Researcher: The target is the antibiotic biosynthesis monooxygenase from Saccharopolyspora.

Its sequence is: MRGIDEVVPGIERPGLVRYRLRGSIVAPDQRPANLVAVRTVDTDGHDAARHLVTDVHDRIAGPPLPQGLVAAHFHISTDGTRVLLYEEWTDAESATTSTHHTEPLTPSNLYHLHRSLTRVS

The starting minibinder is: NLYKELKRMLKKGNASDEEIRKVIKEILEEYAKEYDDKEVKEFIKLYDKYVDIKILKDKDGDYLVPMILPKKNDILKGGGFSVFLKLQ

This is the structural model for those sequences.
Amino acid sequence: MRGIDEVVPGIERPGLVRYRLRGSIVAPDQRPANLVAVRTVDTDGHDAARHLVTDVHDRIAGPPLPQGLVAAHFHISTDGTRVLLYEEWTDAESATTSTHHTEPLTPSNLYHLHRSLTRVS
Amino acid sequence: NLYKELKRMLKKGNASDEEIRKVIKEILEEYAKEYDDKEVKEFIKLYDKYVDIKILKDKDGDYLVPMILPKKNDILKGGGFSVFLKLQ
Repeated sequence: MRGIDEVVPGIERPGLVRYRLRGSIVAPDQRPANLVAVRTVDTDGHDAARHLVTDVHDRIAGPPLPQGLVAAHFHISTDGTRVLLYEEWTDAESATTSTHHTEPLTPSNLYHLHRSLTRVS
Repeated sequence: NLYKELKRMLKKGNASDEEIRKVIKEILEEYAKEYDDKEVKEFIKLYDKYVDIKILKDKDGDYLVPMILPKKNDILKGGGFSVFLKLQ
């Protein structure tokens, strides 16, 4: 399964997986996020990745936005071989109900959003 | 080791946002220096002003997601840079 858990953790210094942010959807309500879904797919280079990001972004952006969506951030790995979609949701039920909007990205890994450390300055 | 310190801080649950962000920044600084990684060095320059940290949890552990996130209607041109870390 490809996602956050595919970051290469060293025994003491886990590896870093690098992505460039290429698009975002942010719900206007700014309701608190409680659950994160991470979805990925392999792609054959940057052009394929960009087309996929555009397609999925447009499906999710609606209108209307999927119920419970707080934010979605689209990333392309620096070598263009993978798209990663990071989604924040108000609850797990909302996140699982909306799975069909994200084809062909793989079924999500689901995480509790434990803490959000916003920049202060 | 900084990873062990970070795990301890997260488990206790009473460390401030600023304390945790400092340790994460130090981890990234150590990585960038050890590997002479120019992209991570540039990310670190943006850290205090532009980077939010999301800490995710599942049954297997904690995950750090330092992300350059757009504010409403404020998308960085040339794309943001995100770094995904798994704590083990």

Modeller: Every structure and effect discussed here is predicted, with no binding measurements involved.

Researcher: Binder L85, in strand 3, rests against target L16. How does the L85→A variant fare compared with the starting design?

Modeller: It is predicted to fare about equally, so the starting design remains the current lead. Alanine only grazes target G15 and L16. Binder Y3 loses its contacts while binder Y35 and D37 reach target P14 and R13, which may compensate.

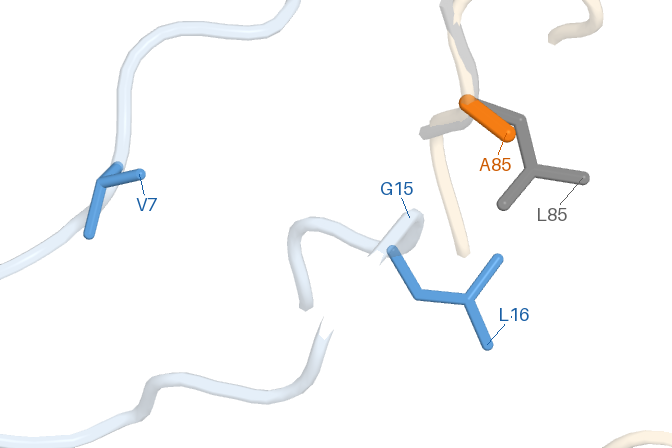
L85→A beside target V7, G15 and L16, with the old side chain gray, the new one orange and target residues blue. Throughout, dashed lines are the polar contacts of just the one model drawn; the text follows the consensus of the predictions, so the two can differ.

Researcher: Binder Y63, in strand 2, lies against target I4 and Y111. Briefly, what does Y63→F do to binding?

Modeller: No clear effect is predicted, and tyrosine stays. Phenylalanine keeps both contacts and adds target D5, suggesting that the hydroxyl is dispensable.

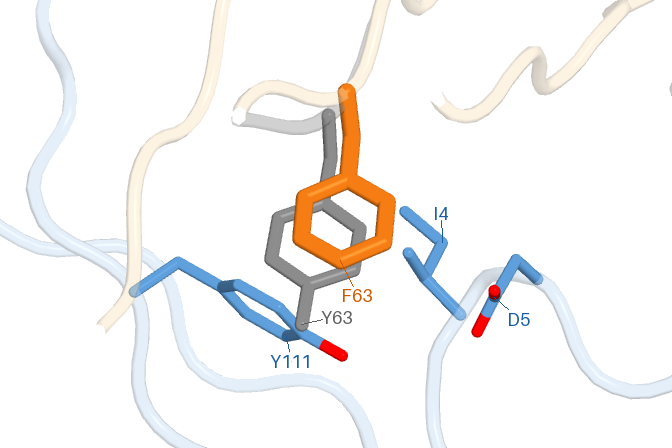
Y63→F with target I4, D5 and Y111.

Researcher: Binder Y31, in helix 2, touches target L16 and hydrogen-bonds to target R18. Is Y31→I likely to gain or lose affinity?

Modeller: Likely neither; predicted affinity holds, and the change is set aside. Isoleucine gives up both interactions and meets target P14 instead, so the hydrogen bond appears nonessential.

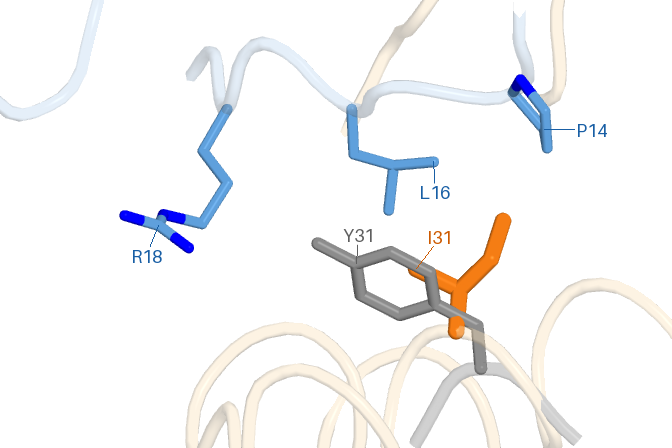
Y31→I with target P14, L16 and R18.

Researcher: Binder F81, in strand 3, leans on target R18. How does F81→D fare against the current lead?

Modeller: About equally in the prediction, so phenylalanine stays. Aspartate only brushes target L21, and binder E39 loses its salt bridge to target R20. The ring seems to contribute little, and the new charge finds no arginine partner.

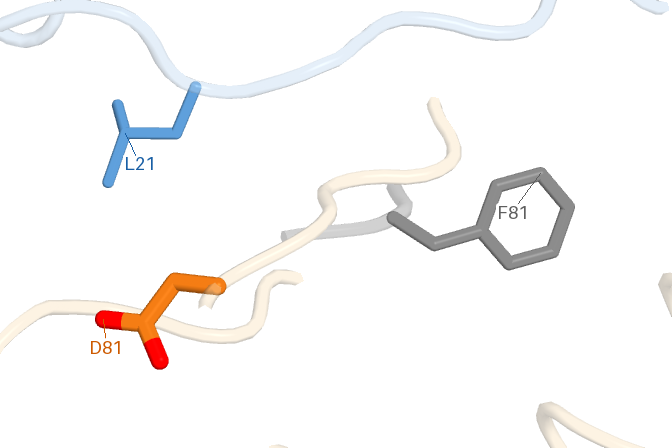
F81→D near target L21, with the old binder laid onto the new pose.

Researcher: F81→Y instead adds a hydroxyl to the ring that meets target R18. Its effect on binding?

Modeller: Essentially none is predicted, and it is not adopted. Tyrosine settles against target R20. With both aspartate and tyrosine tolerated, this position looks permissive.

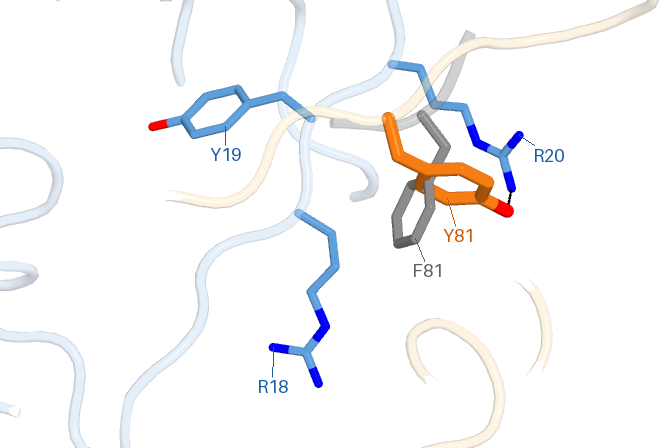
F81→Y with target R18, Y19 and R20.

Researcher: Back at binder Y31, with its contacts to target L16 and R18, assess whether Y31→W gains or loses affinity.

Modeller: Affinity is expected to hold, leaving the current lead unchanged. Tryptophan covers target P14 and L16 but lacks the hydrogen bond. Nonpolar contact may offset that loss, as it may with isoleucine.

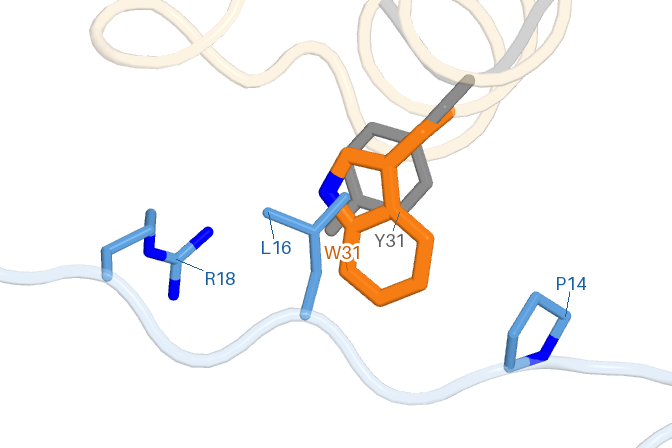
Y31→W with target P14, L16 and R18.

Researcher: Binder M67, in strand 2, sits against target H73 and Y86. How does M67→A fare?

Modeller: It is predicted to fare better and becomes the current lead. Alanine has no lasting target contact, but binder D17 gains hydrogen bonds to the backbone and side chain of target T118, and binder L64 reaches target Y111. Removing bulk may let the binder seat better elsewhere.

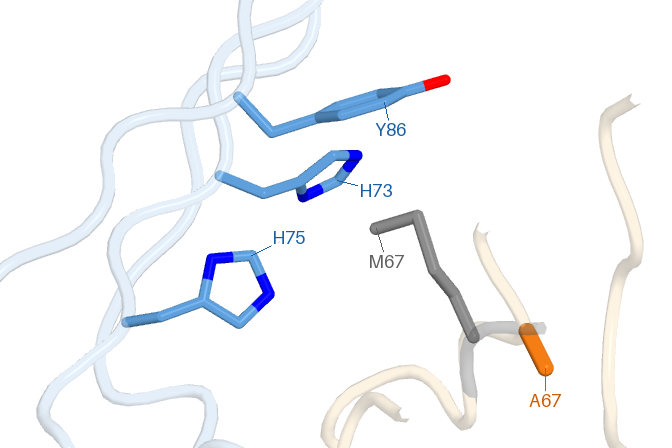
M67→A with target H73, H75 and Y86.

Researcher: With M67→A in place, binder L85 only grazes target G15. What does L85→A do to binding now?

Modeller: It impairs predicted binding, so leucine stays. Alanine lightly touches target G15 and L16, while the recently gained contacts with target T118 and Y111 disappear. The local contacts don't explain the decline, but a change tolerated in one background can evidently be costly in another.

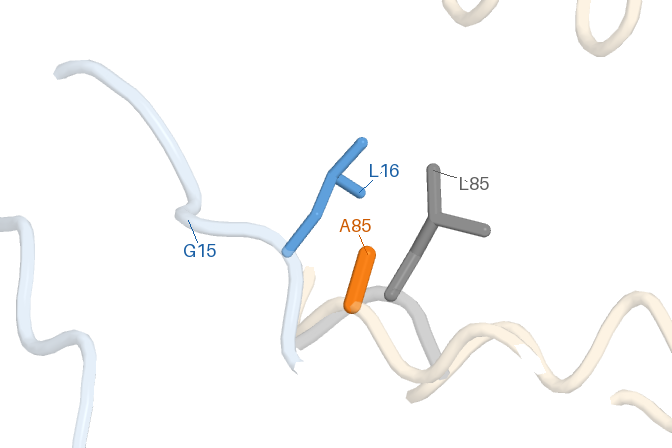
L85→A with target G15 and L16.

Researcher: Binder E39, in helix 3, forms salt bridges with target R18 and R20. Would E39→K gain or lose affinity?

Modeller: It is predicted to lose affinity and is dropped. Both bridges vanish, and lysine puts a positive charge near target R20. Replacing attraction with repulsion is the likely cause.

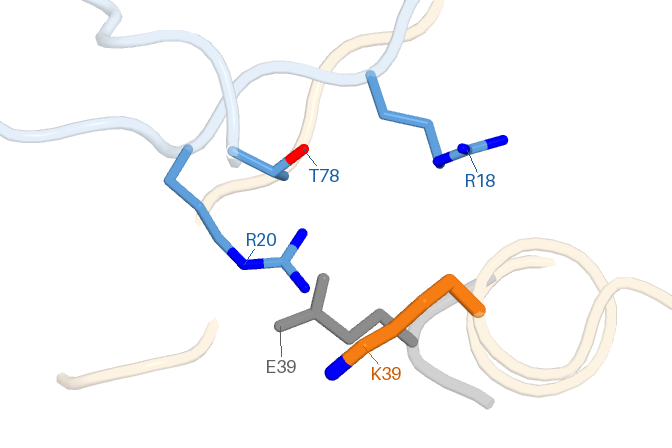
E39→K with target R18, R20 and T78.

Researcher: Binder K54, in strand 1, pairs with target E88 and lies along target L113 and S116. How does K54→F compare with the current lead?

Modeller: It fares far worse in the prediction, so lysine stays. Phenylalanine retains only the contact with target L113. A rigid, uncharged ring probably suits this spot poorly, whereas lysine offers both a flexible hydrocarbon stem and a charged tip.

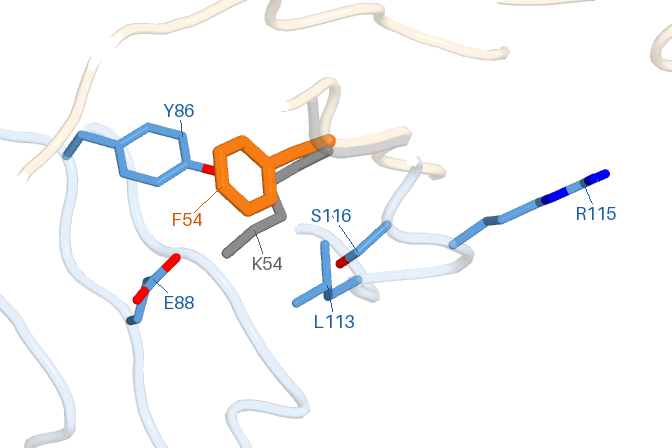
K54→F with target Y86, E88, L113, R115 and S116.

Researcher: Binder D60 sits in a loop with no persistent target contact. Briefly, D60→H and binding?

Modeller: No real effect is predicted, and aspartate stays. Histidine doesn't engage the target either. The bonds from binder D17 to target T118 and the contact from binder L64 to target Y111 drop out, so losing them need not be costly.

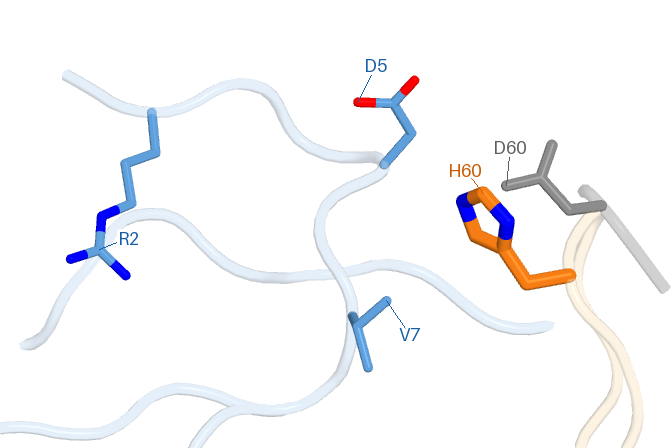
D60→H with target R2, D5 and V7.

Researcher: Binder S16, also in a loop, just brushes target R115. Is S16→R likely to gain or lose affinity?

Modeller: Likely neither; modelled affinity holds, and serine stays. Arginine also only skims target R115, perhaps too loosely for the like charges to matter.

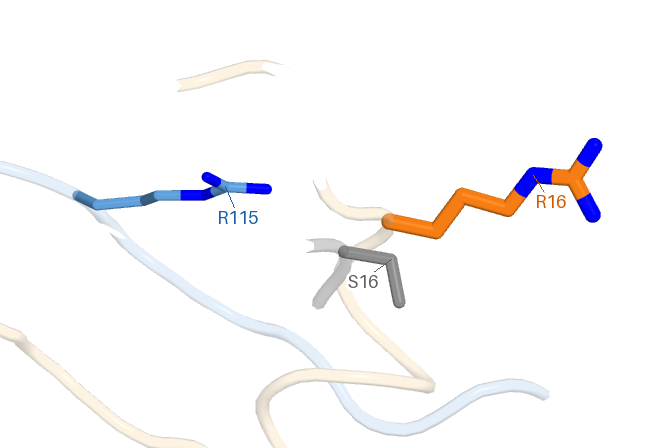
S16→R with target R115.

Researcher: Returning to binder E39 and its salt bridges with target R18 and R20, how does E39→Q fare?

Modeller: It is predicted to fare about equally and is not carried forward. Glutamine hydrogen-bonds to target R18 and rests against it and target T78. Together with the lysine result, this suggests that a neutral polar group suffices where a positive one is unwelcome.

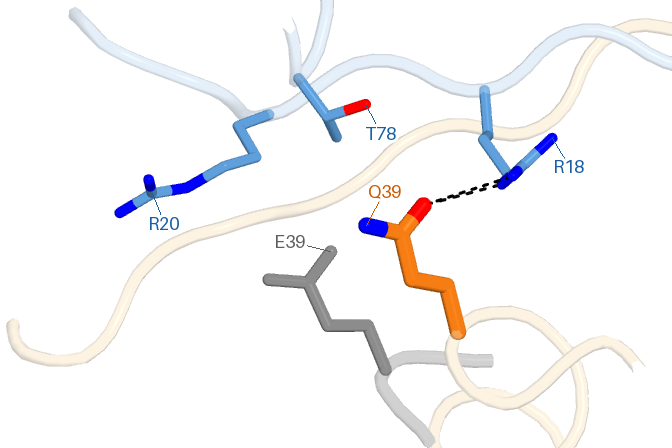
E39→Q with target R18, R20 and T78.

Researcher: Binder D17, in helix 2, forms a salt bridge with target R115, touches target L117 and hydrogen-bonds to target T118. What does D17→L do to binding?

Modeller: It greatly impairs predicted binding, so aspartate stays. Leucine keeps the contact with target L117 but can make none of the polar interactions. Since other variants shed the T118 bonds without penalty, the lost salt bridge is probably the larger cost.

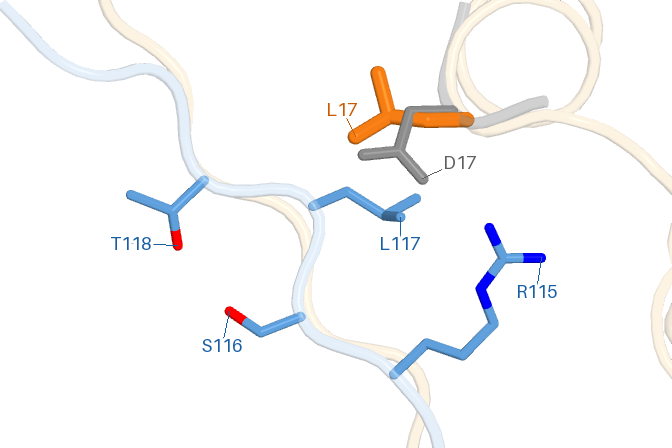
D17→L with target R115, S116, L117 and T118.

Researcher: Binder D48, in helix 3, touches target V120. Assess whether D48→E gains or loses affinity.

Modeller: Computed affinity stays about level, and the current lead stands. Glutamate only grazes target R119 and V120, so the longer reach seems to find no useful partner.

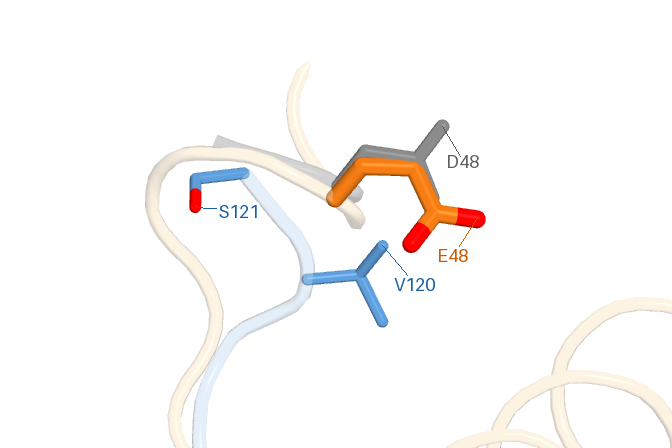
D48→E with target V120 and S121.

Researcher: Binder I68, in strand 2, rests on target Y86. How does I68→S fare against the current lead?

Modeller: It is predicted to fare better and is kept. Serine makes no lasting target contact, but binder L56 now meets target Y86, binder V40 meets target R18, and binder K57 meets target H114. Binder S82 loses its hydrogen bond to target H75, and binder K54 leaves target S116. As at position 67, a smaller side chain may let the surrounding surface settle closer.

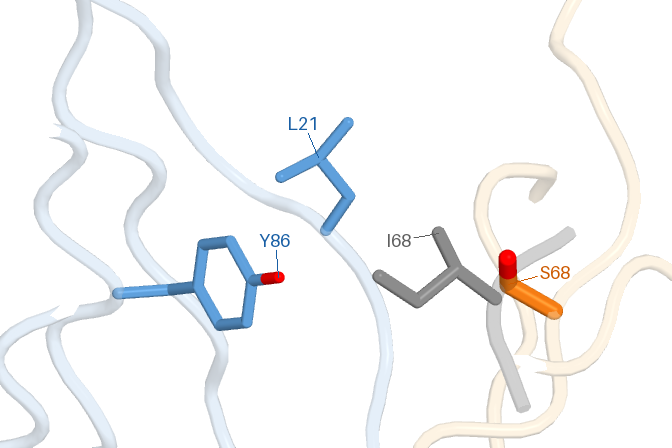
I68→S with target L21 and Y86.

Researcher: Which design comes out best overall?

Modeller: The M67→A/I68→S variant, which is predicted to be far better than the start and has a confidently modelled interface.

Its sequence is: NLYKELKRMLKKGNASDEEIRKVIKEILEEYAKEYDDKEVKEFIKLYDKYVDIKILKDKDGDYLVPASLPKKNDILKGGGFSVFLKLQ

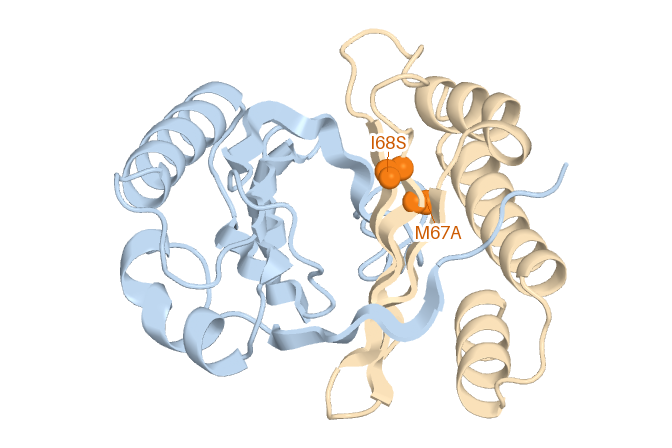
The whole final complex, with the target pale blue, the binder pale orange and the M67→A/I68→S side chains as orange spheres.

Researcher: What does this target want from a binder?

Modeller: The predictions favor backbone pairing along two stretches of the target. Binder I53, I55 and K57 in strand 1 hydrogen-bond to the target segment from H112 to L117, while binder G80, S82, F84 and K86 pair with target L21, Y19, V17 and G15. Hydrophobic side chains accompany that pairing: binder L56 lies against target V36, Y86, Y111 and L113, and binder F84 against target Y19, H75, L84 and Y86. None of these binder positions is varied, so their importance is inferred from the structure.

Between those strands, the predictions favor small side chains at binder positions 67 and 68, even at the price of direct contacts. They also favor aspartate at binder position 17, facing target R115, and glutamate or glutamine at 39, beside target R18 and R20. Lysine is strongly preferred to phenylalanine at binder position 54, although its bridge to target E88 is not evident in the final model, so charge may not be the whole reason. Leucine is worth keeping at binder position 85 once 67 is alanine.

Binder positions 16, 31, 48, 60, 63 and 81 tolerate the changes tried without clear benefit. What the predictions argue against is a positive charge at 39, or a hydrophobic replacement for the charged side chains at 17 and 54.